Scientist: The target is a CdiI immunity protein domain-containing protein from Bacteroidales: MNSDLLFYLFNDFIGGADDDNLSMKYLNLDLNDSCSLRKFICDEIKPFFEAHFSLAQKEELYAFLLKLESGEIKLDVNEFENQLFPFNTPNNLHGFYKIIRNVLYE

The starting antibody Fv is: VH: EVQLVESGGGLVQPGGSLRLSCAASGYTFKYREVHWVRQAPGKGLEWVGYNVALTDYSNYNEKFKGRFTISSDKSKNTAYLQMNSLRAEDTAVYYCSRGSVHGALDYWGQGTLVTVSS VL: DIQMTQSPSSLSASVGDRVTITCRASQAINDELAWYQQKPGKAPKLLIYSASSLHTGVPSRFSGSGSGTDFTLTISSLQPEDFATYYCQEYYSLSPTFGQGTKVEIK

Co-folded model of the target and the binder:
Amino acid sequence: MNSDLLFYLFNDFIGGADDDNLSMKYLNLDLNDSCSLRKFICDEIKPFFEAHFSLAQKEELYAFLLKLESGEIKLDVNEFENQLFPFNTPNNLHGFYKIIRNVLYE
Amino acid sequence: EVQLVESGGGLVQPGGSLRLSCAASGYTFKYREVHWVRQAPGKGLEWVGYNVALTDYSNYNEKFKGRFTISSDKSKNTAYLQMNSLRAEDTAVYYCSRGSVHGALDYWGQGTLVTVSS
Amino acid sequence: DIQMTQSPSSLSASVGDRVTITCRASQAINDELAWYQQKPGKAPKLLIYSASSLHTGVPSRFSGSGSGTDFTLTISSLQPEDFATYYCQEYYSLSPTFGQGTKVEIK
Repeated sequence: MNSDLLFYLFNDFIGGADDDNLSMKYLNLDLNDSCSLRKFICDEIKPFFEAHFSLAQKEELYAFLLKLESGEIKLDVNEFENQLFPFNTPNNLHGFYKIIRNVLYE
Repeated sequence: EVQLVESGGGLVQPGGSLRLSCAASGYTFKYREVHWVRQAPGKGLEWVGYNVALTDYSNYNEKFKGRFTISSDKSKNTAYLQMNSLRAEDTAVYYCSRGSVHGALDYWGQGTLVTVSS
Repeated sequence: DIQMTQSPSSLSASVGDRVTITCRASQAINDELAWYQQKPGKAPKLLIYSASSLHTGVPSRFSGSGSGTDFTLTISSLQPEDFATYYCQEYYSLSPTFGQGTKVEIK
């Protein structure tokens, strides 16, 4: 399991080059606001996840999210910031990963 | 539609063991947390832990670690709470509940009573 | 572990009263707080999640507010079926914690 699947979820937002309307819509998204985060994941990330991930990839990502959530694995802060630019870094990373897991695998 | 039904409660002597079951239906069991929460007579709610069936991963209130084990069987849509070395203070109603997509506990069983007395 | 302190421990109120219950966390928990209602002999029932979002089917007289450490549940006009014990719970941490409960009794 590696971070590539996690960052693939956010591929359309990383670098900001592909969809100016989508980037502008979420310019002020605060990943510490759990309602806004859940809505963002549900509206923008989950459809991509459902369309582009195989069953095996979905279960692999699930297991990886659990390890991040529990703290068994930690992403480097620089890696997180480099890959999830332009979003802010959540102050509660295990809660952030838990919200992603809960929304995607509803 | 979503249902959680606890079973396995009863009277047990101090030092004894008991296994509780939580039968779930109406949703995709393997992806959702099943939490255990207990309530001693006349007292508040106390979180025991949760299990996620896909990986059989469990997380515990540190107070119970070592004596209690939470597990599941995804082929039966059932979560389990194994309680060992039971003490009088473990007397409580034990609830199972589902973790919501929001993080809260959105569906609860009706509870099963465990009484630990000599 | 995060400590959740509810105030008051109990209160007496009449039908139609505005009731306010507070919950304080020992550290900031963003908006990751839920409120539950429990009637005697029954399982708890989710009222509010994410501090202020009403769970499906909960009457609009219930509202929640707050973020960080200080949270409030308000019942704008108390009804006979609202006499119960109310619990807050944080789910910010890996080990979620309940408040000790607030019993709302008929005056």

Where do they meet?

Colleague: On a largely helical surface. Numbering runs sequentially along each chain, with H: and L: marking heavy and light chain residues and target residues unprefixed. CDR-H1 and CDR-H2 cover Tyr62, Leu66 and nearby charges, CDR-H3 reaches Arg38, Asn102 and Glu106, and the light chain meets Ser34, Asn91, Asn92 and His94. All structures and binding effects here come from computation, not measurement.

Scientist: What comes of phenylalanine in place of H:Tyr31, leucine in place of H:Thr55, serine in place of L:Tyr92 and tryptophan in place of L:Leu94?

Colleague: A predicted loss, so the start remains the working design. The original heavy chain residues rest against Tyr62, Tyr105, Ala63 and Leu66, and the CDR-L3 pair against Asn92, Ser70 and His94. The variant has no reliable structure to explain the loss.

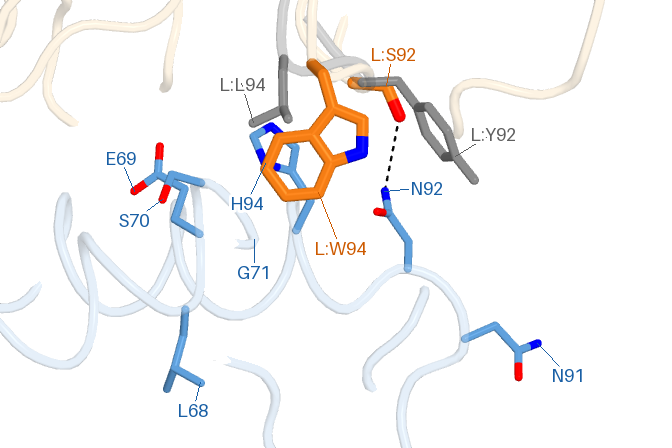
Tryptophan in place of L:Leu94 and serine in place of L:Tyr92 near Ser70, Asn92 and His94, with old side chains gray, new ones orange and target residues blue. The close-ups each come from a single predicted structure, whose polar contacts are dashed; the text counts only contacts that most of the models share.

Scientist: And alanine in place of H:Val101, with glutamine in place of L:Glu32?

Colleague: A large predicted gain, and both enter the working design. In CDR-H3, alanine keeps valine's contact with Glu106 but leaves Asn102. In CDR-L1, glutamine gives up a hydrogen bond to Asn92. Lost contacts hardly explain a gain, though removing negative charge may suit the region around Asp33.

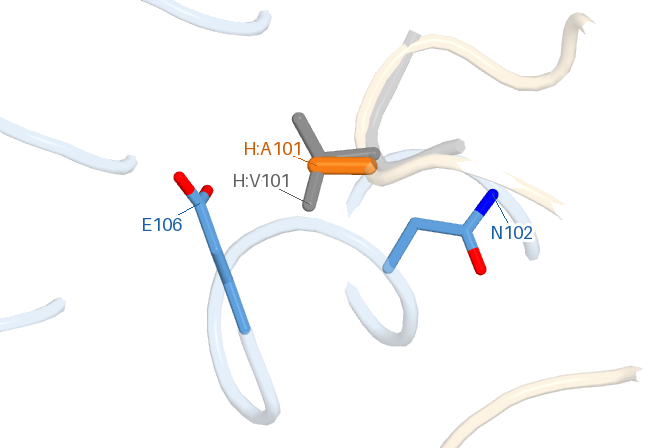
Alanine in place of H:Val101, beside Asn102 and Glu106.

Scientist: What about valine in place of H:Thr55 and phenylalanine in place of H:Ala101?

Colleague: The predicted effect is strongly negative. Threonine lies against Ala63 and Leu66, and alanine against Glu106, but their replacements cannot be placed confidently. An aromatic ring may crowd the alanine's niche.

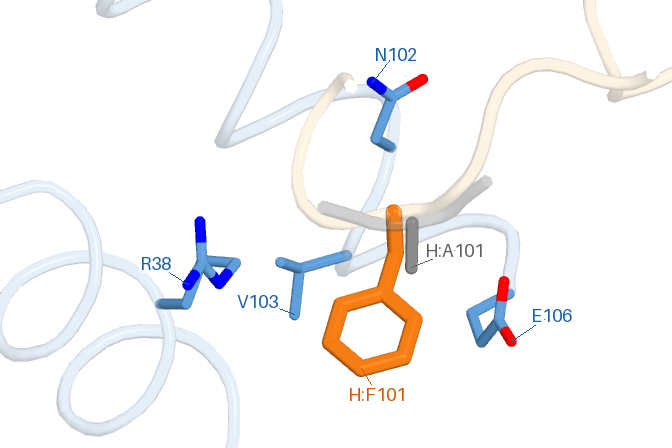
Phenylalanine in place of H:Ala101, among Arg38, Asn102, Val103 and Glu106.

Scientist: Tyrosine in place of H:His102, plus glutamine in place of L:Tyr92?

Colleague: That gives a large predicted loss. The new tyrosine meets Arg38 as histidine does. Glutamine still touches Asn92 but loses the backbone hydrogen bond there, and L:Asp31 stops packing against Ser34. A loosened light chain could be responsible.

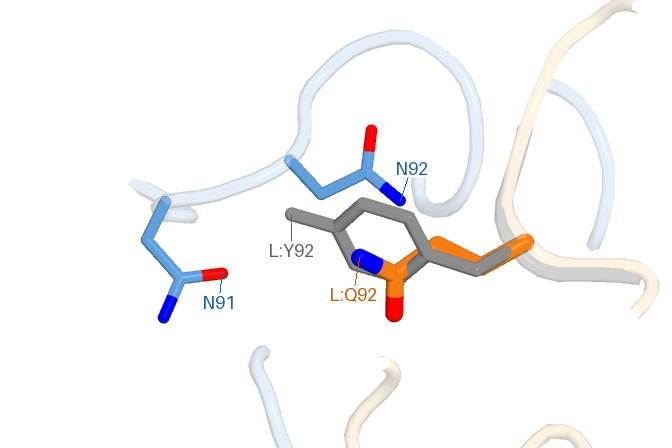
Glutamine in place of L:Tyr92, near Asn91 and Asn92.

Scientist: How about methionine in place of L:Asn30 and arginine in place of L:Tyr92?

Colleague: The predicted loss is large. L:Asn30 hydrogen-bonds to Asn91, a role methionine suits poorly, while L:Tyr92 leans on Asn92. Disturbing the hold on this polar loop is a plausible cause, but the new arrangement is uncertain.

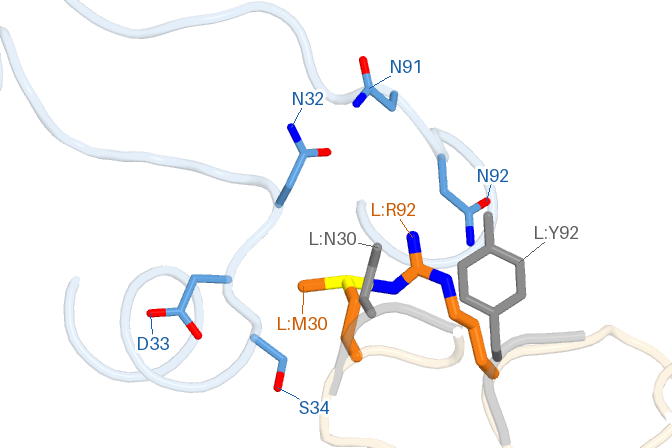
Arginine in place of L:Tyr92 and methionine in place of L:Asn30, near Asn32, Asn91 and Asn92.

Scientist: What follows from glutamine in place of H:Arg32 and leucine in place of H:Gly99?

Colleague: The predicted effect is positive, and both are carried forward. Where the CDR-H1 arginine only grazes Glu106, glutamine hydrogen-bonds to the backbone of Tyr105. Leucine brushes Lys98 and Asn102 from a CDR-H3 position that previously lacks steady contact. The new bond may help, though neither mutation is tested alone.

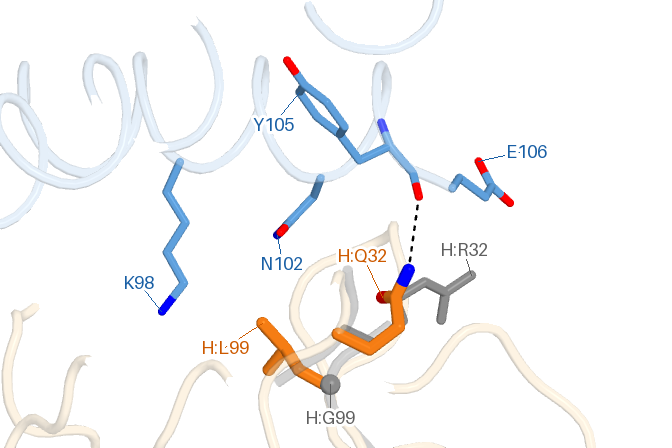
Glutamine in place of H:Arg32 and leucine in place of H:Gly99, with Lys98, Asn102, Tyr105 and Glu106.

Scientist: Consider leucine in place of H:Ala101, valine in place of L:Ser50, serine in place of L:Tyr92 and arginine in place of L:Leu94. What happens?

Colleague: A large predicted loss. Leucine retains alanine's contacts, and arginine adds contact with Ser70. However, valine in CDR-L2 trades a hydrogen bond to Ser34 for contact with Cys35, and serine loses tyrosine's packing against Asn92 and backbone bond to His94. Those sacrifices may outweigh the additions.

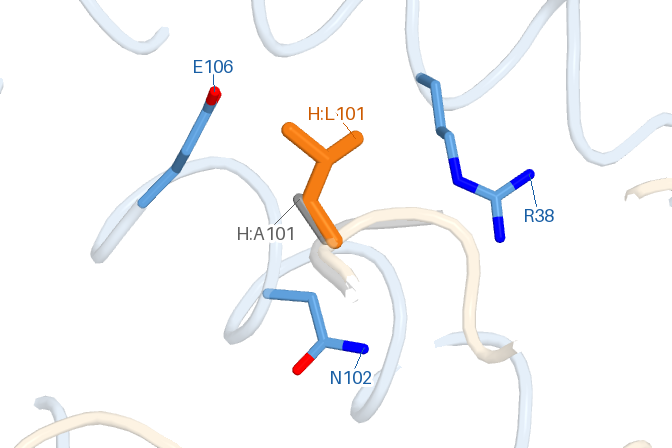
Leucine in place of H:Ala101, near Arg38, Asn102 and Glu106.

Scientist: And glutamine in place of both H:Tyr50 and H:His102?

Colleague: Essentially no predicted change, so the working design stands. Either residue at H:50 only skims Lys98. Glutamine at H:102 still lies against Arg38 and hydrogen-bonds to it, now through its backbone, which may explain the tolerance.

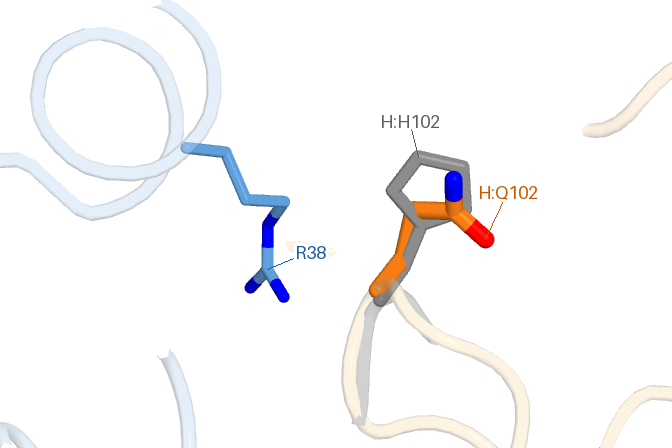
Glutamine in place of H:His102, beside Arg38.

Scientist: What of phenylalanine in place of H:Tyr31 with leucine in place of H:Gly103?

Colleague: The predicted effect is neutral, and neither is kept. Phenylalanine preserves the aromatic contact with Tyr62 and Tyr105 but lacks the hydroxyl for bonding to Glu59. Leucine settles against Lys98, Ile99 and Asn102, where glycine hardly reaches. The mutations might offset each other, or both matter little.

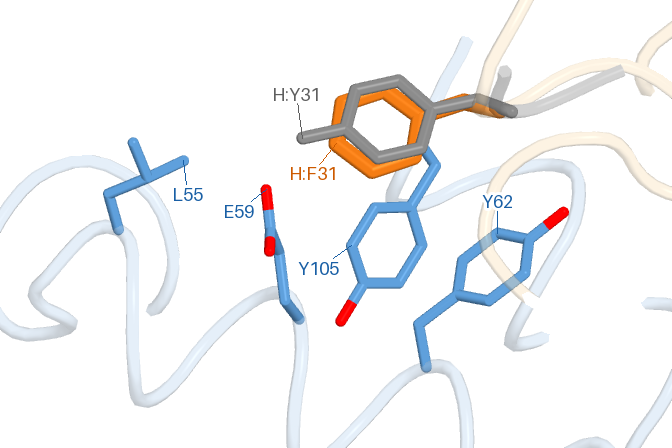
Phenylalanine in place of H:Tyr31, among Leu55, Glu59, Tyr62 and Tyr105.

Scientist: Tryptophan in place of H:Val52 and histidine in place of L:Leu94?

Colleague: This variant shows a large predicted loss. Valine sits on Tyr62 and Leu66, and leucine on His94. Tryptophan may be too bulky for that hydrophobic patch, but no dependable pose confirms it.

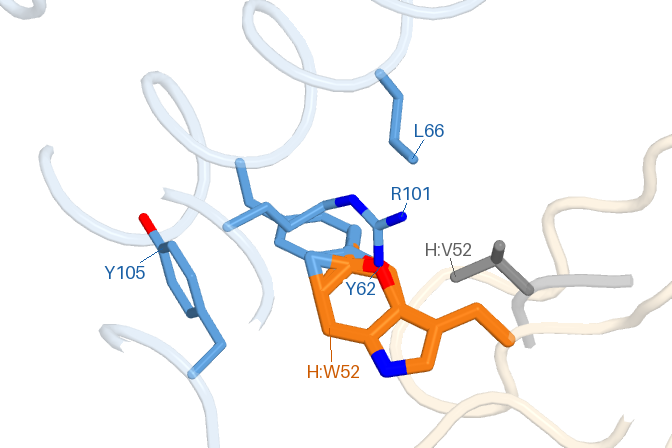
Tryptophan in place of H:Val52, near Tyr62, Leu66, Arg101 and Tyr105.

Scientist: How does a variant fare with phenylalanine in place of H:Tyr50, glutamine in place of H:Leu54, tyrosine in place of L:Ser53 and lysine in place of L:Ser93?

Colleague: Its predicted effect is strongly negative. Phenylalanine stays marginal, tyrosine gains contact with Cys35, and lysine finds no steady partner. Glutamine hydrogen-bonds to Glu59 where leucine packs, while the salt bridge from H:Lys30 to Glu59 disappears, as does the packing of L:Leu94 against His94. The new contacts may be poor compensation.

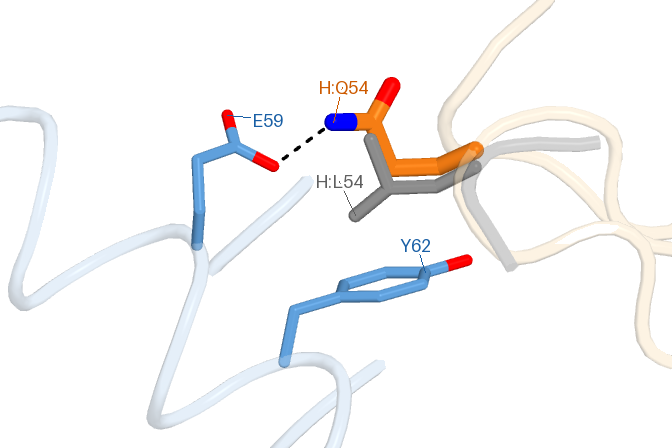
Glutamine in place of H:Leu54, beside Glu59 and Tyr62.

Scientist: And leucine in place of H:Tyr31, aspartate in place of H:Glu33, and isoleucine in place of both H:Thr55 and H:Tyr57?

Colleague: A large predicted loss, with no trustworthy geometry. These positions supply salt bridges to Lys98 and Arg101 and much of the cover over Tyr62, Leu66 and Tyr105. Removing both aromatic rings may strip too much of it away.

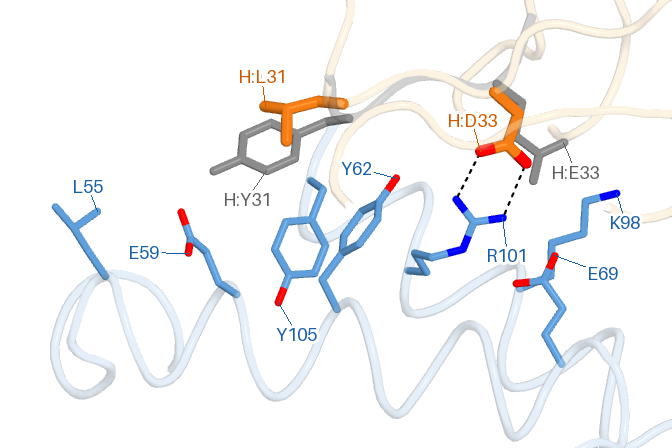
Leucine in place of H:Tyr31 and aspartate in place of H:Glu33, with Tyr62, Lys98, Arg101 and Tyr105.

Scientist: What about arginine in place of H:Leu54 and aspartate in place of L:Asn30?

Colleague: The predicted effect is sharply negative. Arginine keeps leucine's contacts and adds a salt bridge to Glu59, but aspartate loses the hydrogen bond to Asn91. Packing of H:Tyr57 against Leu66 and H:His102 against Arg38 also goes. A new charge pair apparently cannot repay that wider disruption.

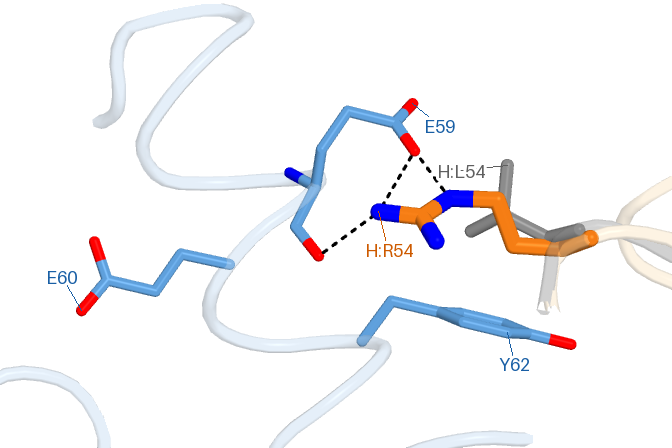
Arginine in place of H:Leu54, near Glu59, Glu60 and Tyr62.

Scientist: What results from glycine in place of H:Ser100, isoleucine in place of H:His102, leucine in place of H:Gly103 and asparagine in place of L:Tyr91?

Colleague: A predicted gain, and all four join the working design. Leucine covers Lys98, Ile99 and Asn102. Isoleucine largely releases Arg38, which now meets framework residue L:Tyr49 and hydrogen-bonds to L:Ser50. Positions H:100 and L:91 make little or no contact before or after. Since the same leucine appears in a neutral variant, the benefit may depend on its companions.

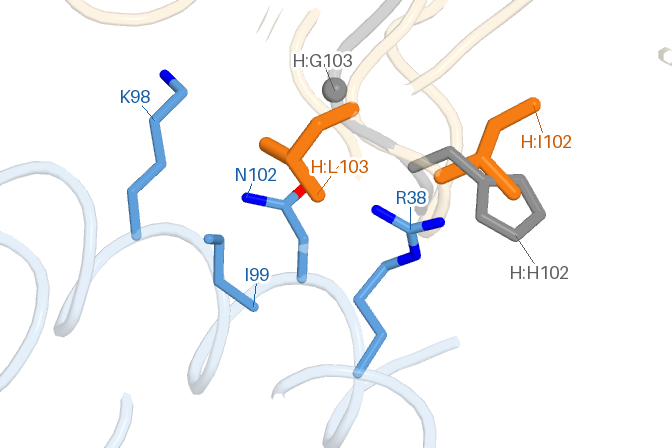
Leucine in place of H:Gly103 and isoleucine in place of H:His102, with Arg38, Lys98, Ile99 and Asn102.

Scientist: And aspartate in place of H:Glu33, serine in place of H:Gly100, isoleucine in place of H:Ala101 and glycine in place of H:Leu103?

Colleague: Predicted binding is about level, so none is adopted. The shorter aspartate keeps the Arg101 salt bridge, losing both the Lys98 bridge and an unfavorable approach to Glu69. Leucine's packing vanishes, but serine and glycine bond through their backbones to Asn102, and isoleucine through its backbone to Arg38. These exchanges may balance.

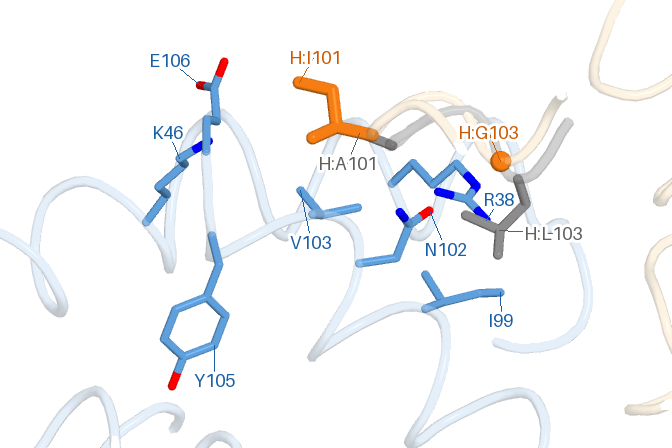
Isoleucine in place of H:Ala101 and glycine in place of H:Leu103, near Arg38, Ile99, Asn102 and Glu106.

Scientist: How about histidine in place of H:Lys30, phenylalanine in place of H:Tyr31, asparagine in place of H:Glu33 and threonine in place of L:Ser50?

Colleague: They bring a large predicted loss. The original residues form salt bridges to Glu59, Lys98 and Arg101, and hydrogen bonds to Glu59, Ser34 and Arg38. Removing the CDR-H1 charges is a likely cause, although the variant's pose is unresolved.

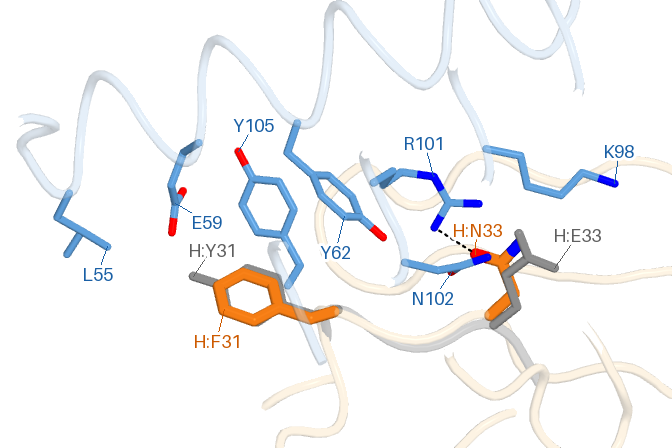
Phenylalanine in place of H:Tyr31 and asparagine in place of H:Glu33, with Glu59, Tyr62, Lys98 and Arg101.

Scientist: Which design comes out best overall?

Colleague: The one carrying H:Gln32, H:Leu99, H:Gly100, H:Ala101, H:Ile102, H:Leu103, L:Gln32 and L:Asn91, with a confidently modelled interface and a large predicted gain over the start: VH: EVQLVESGGGLVQPGGSLRLSCAASGYTFKYQEVHWVRQAPGKGLEWVGYNVALTDYSNYNEKFKGRFTISSDKSKNTAYLQMNSLRAEDTAVYYCSRLGAILALDYWGQGTLVTVSS VL: DIQMTQSPSSLSASVGDRVTITCRASQAINDQLAWYQQKPGKAPKLLIYSASSLHTGVPSRFSGSGSGTDFTLTISSLQPEDFATYYCQENYSLSPTFGQGTKVEIK

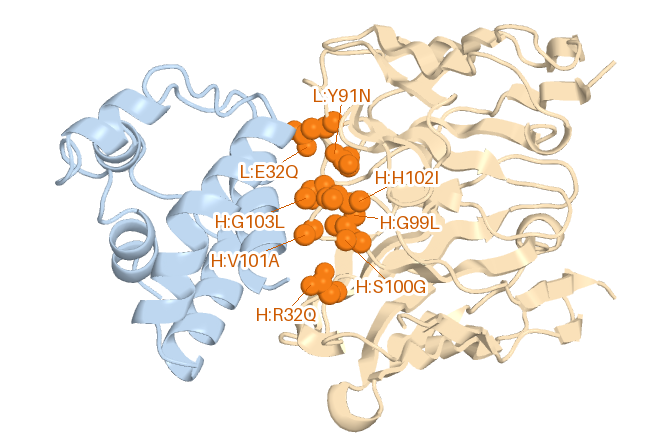
The whole final complex, with the target pale blue, the binder pale orange and side chains differing from the start as orange spheres.

Scientist: So what does this target want from a binder?

Colleague: The predictions favor an aromatic ring at H:31 against Tyr62 and Tyr105, with H:Val52, H:Leu54, H:Thr55 and H:Tyr57 covering the helix around Tyr62 and Leu66. Complementary charges flank that patch: lysine at H:30 for Glu59 and an acid at H:33 for Arg101. They also favor glutamine at H:32 for the Tyr105 backbone. CDR-H3 is more adaptable, with alanine at H:101 and leucine at H:103 as one favored arrangement.

In the light chain, they favor small polar groups at L:30, L:31 and L:50 for Asn91, Ser34 and Arg38, neutral glutamine at L:32, tyrosine at L:92 against Asn92 and leucine at L:94 against His94.

They disfavor large aromatics at H:52 or H:101, polar replacements for H:Leu54, removing the CDR-H1 salt bridges, and replacing H:Thr55, L:Asn30, L:Tyr92 or L:Leu94. Because every variant combines mutations, each preference remains an inference.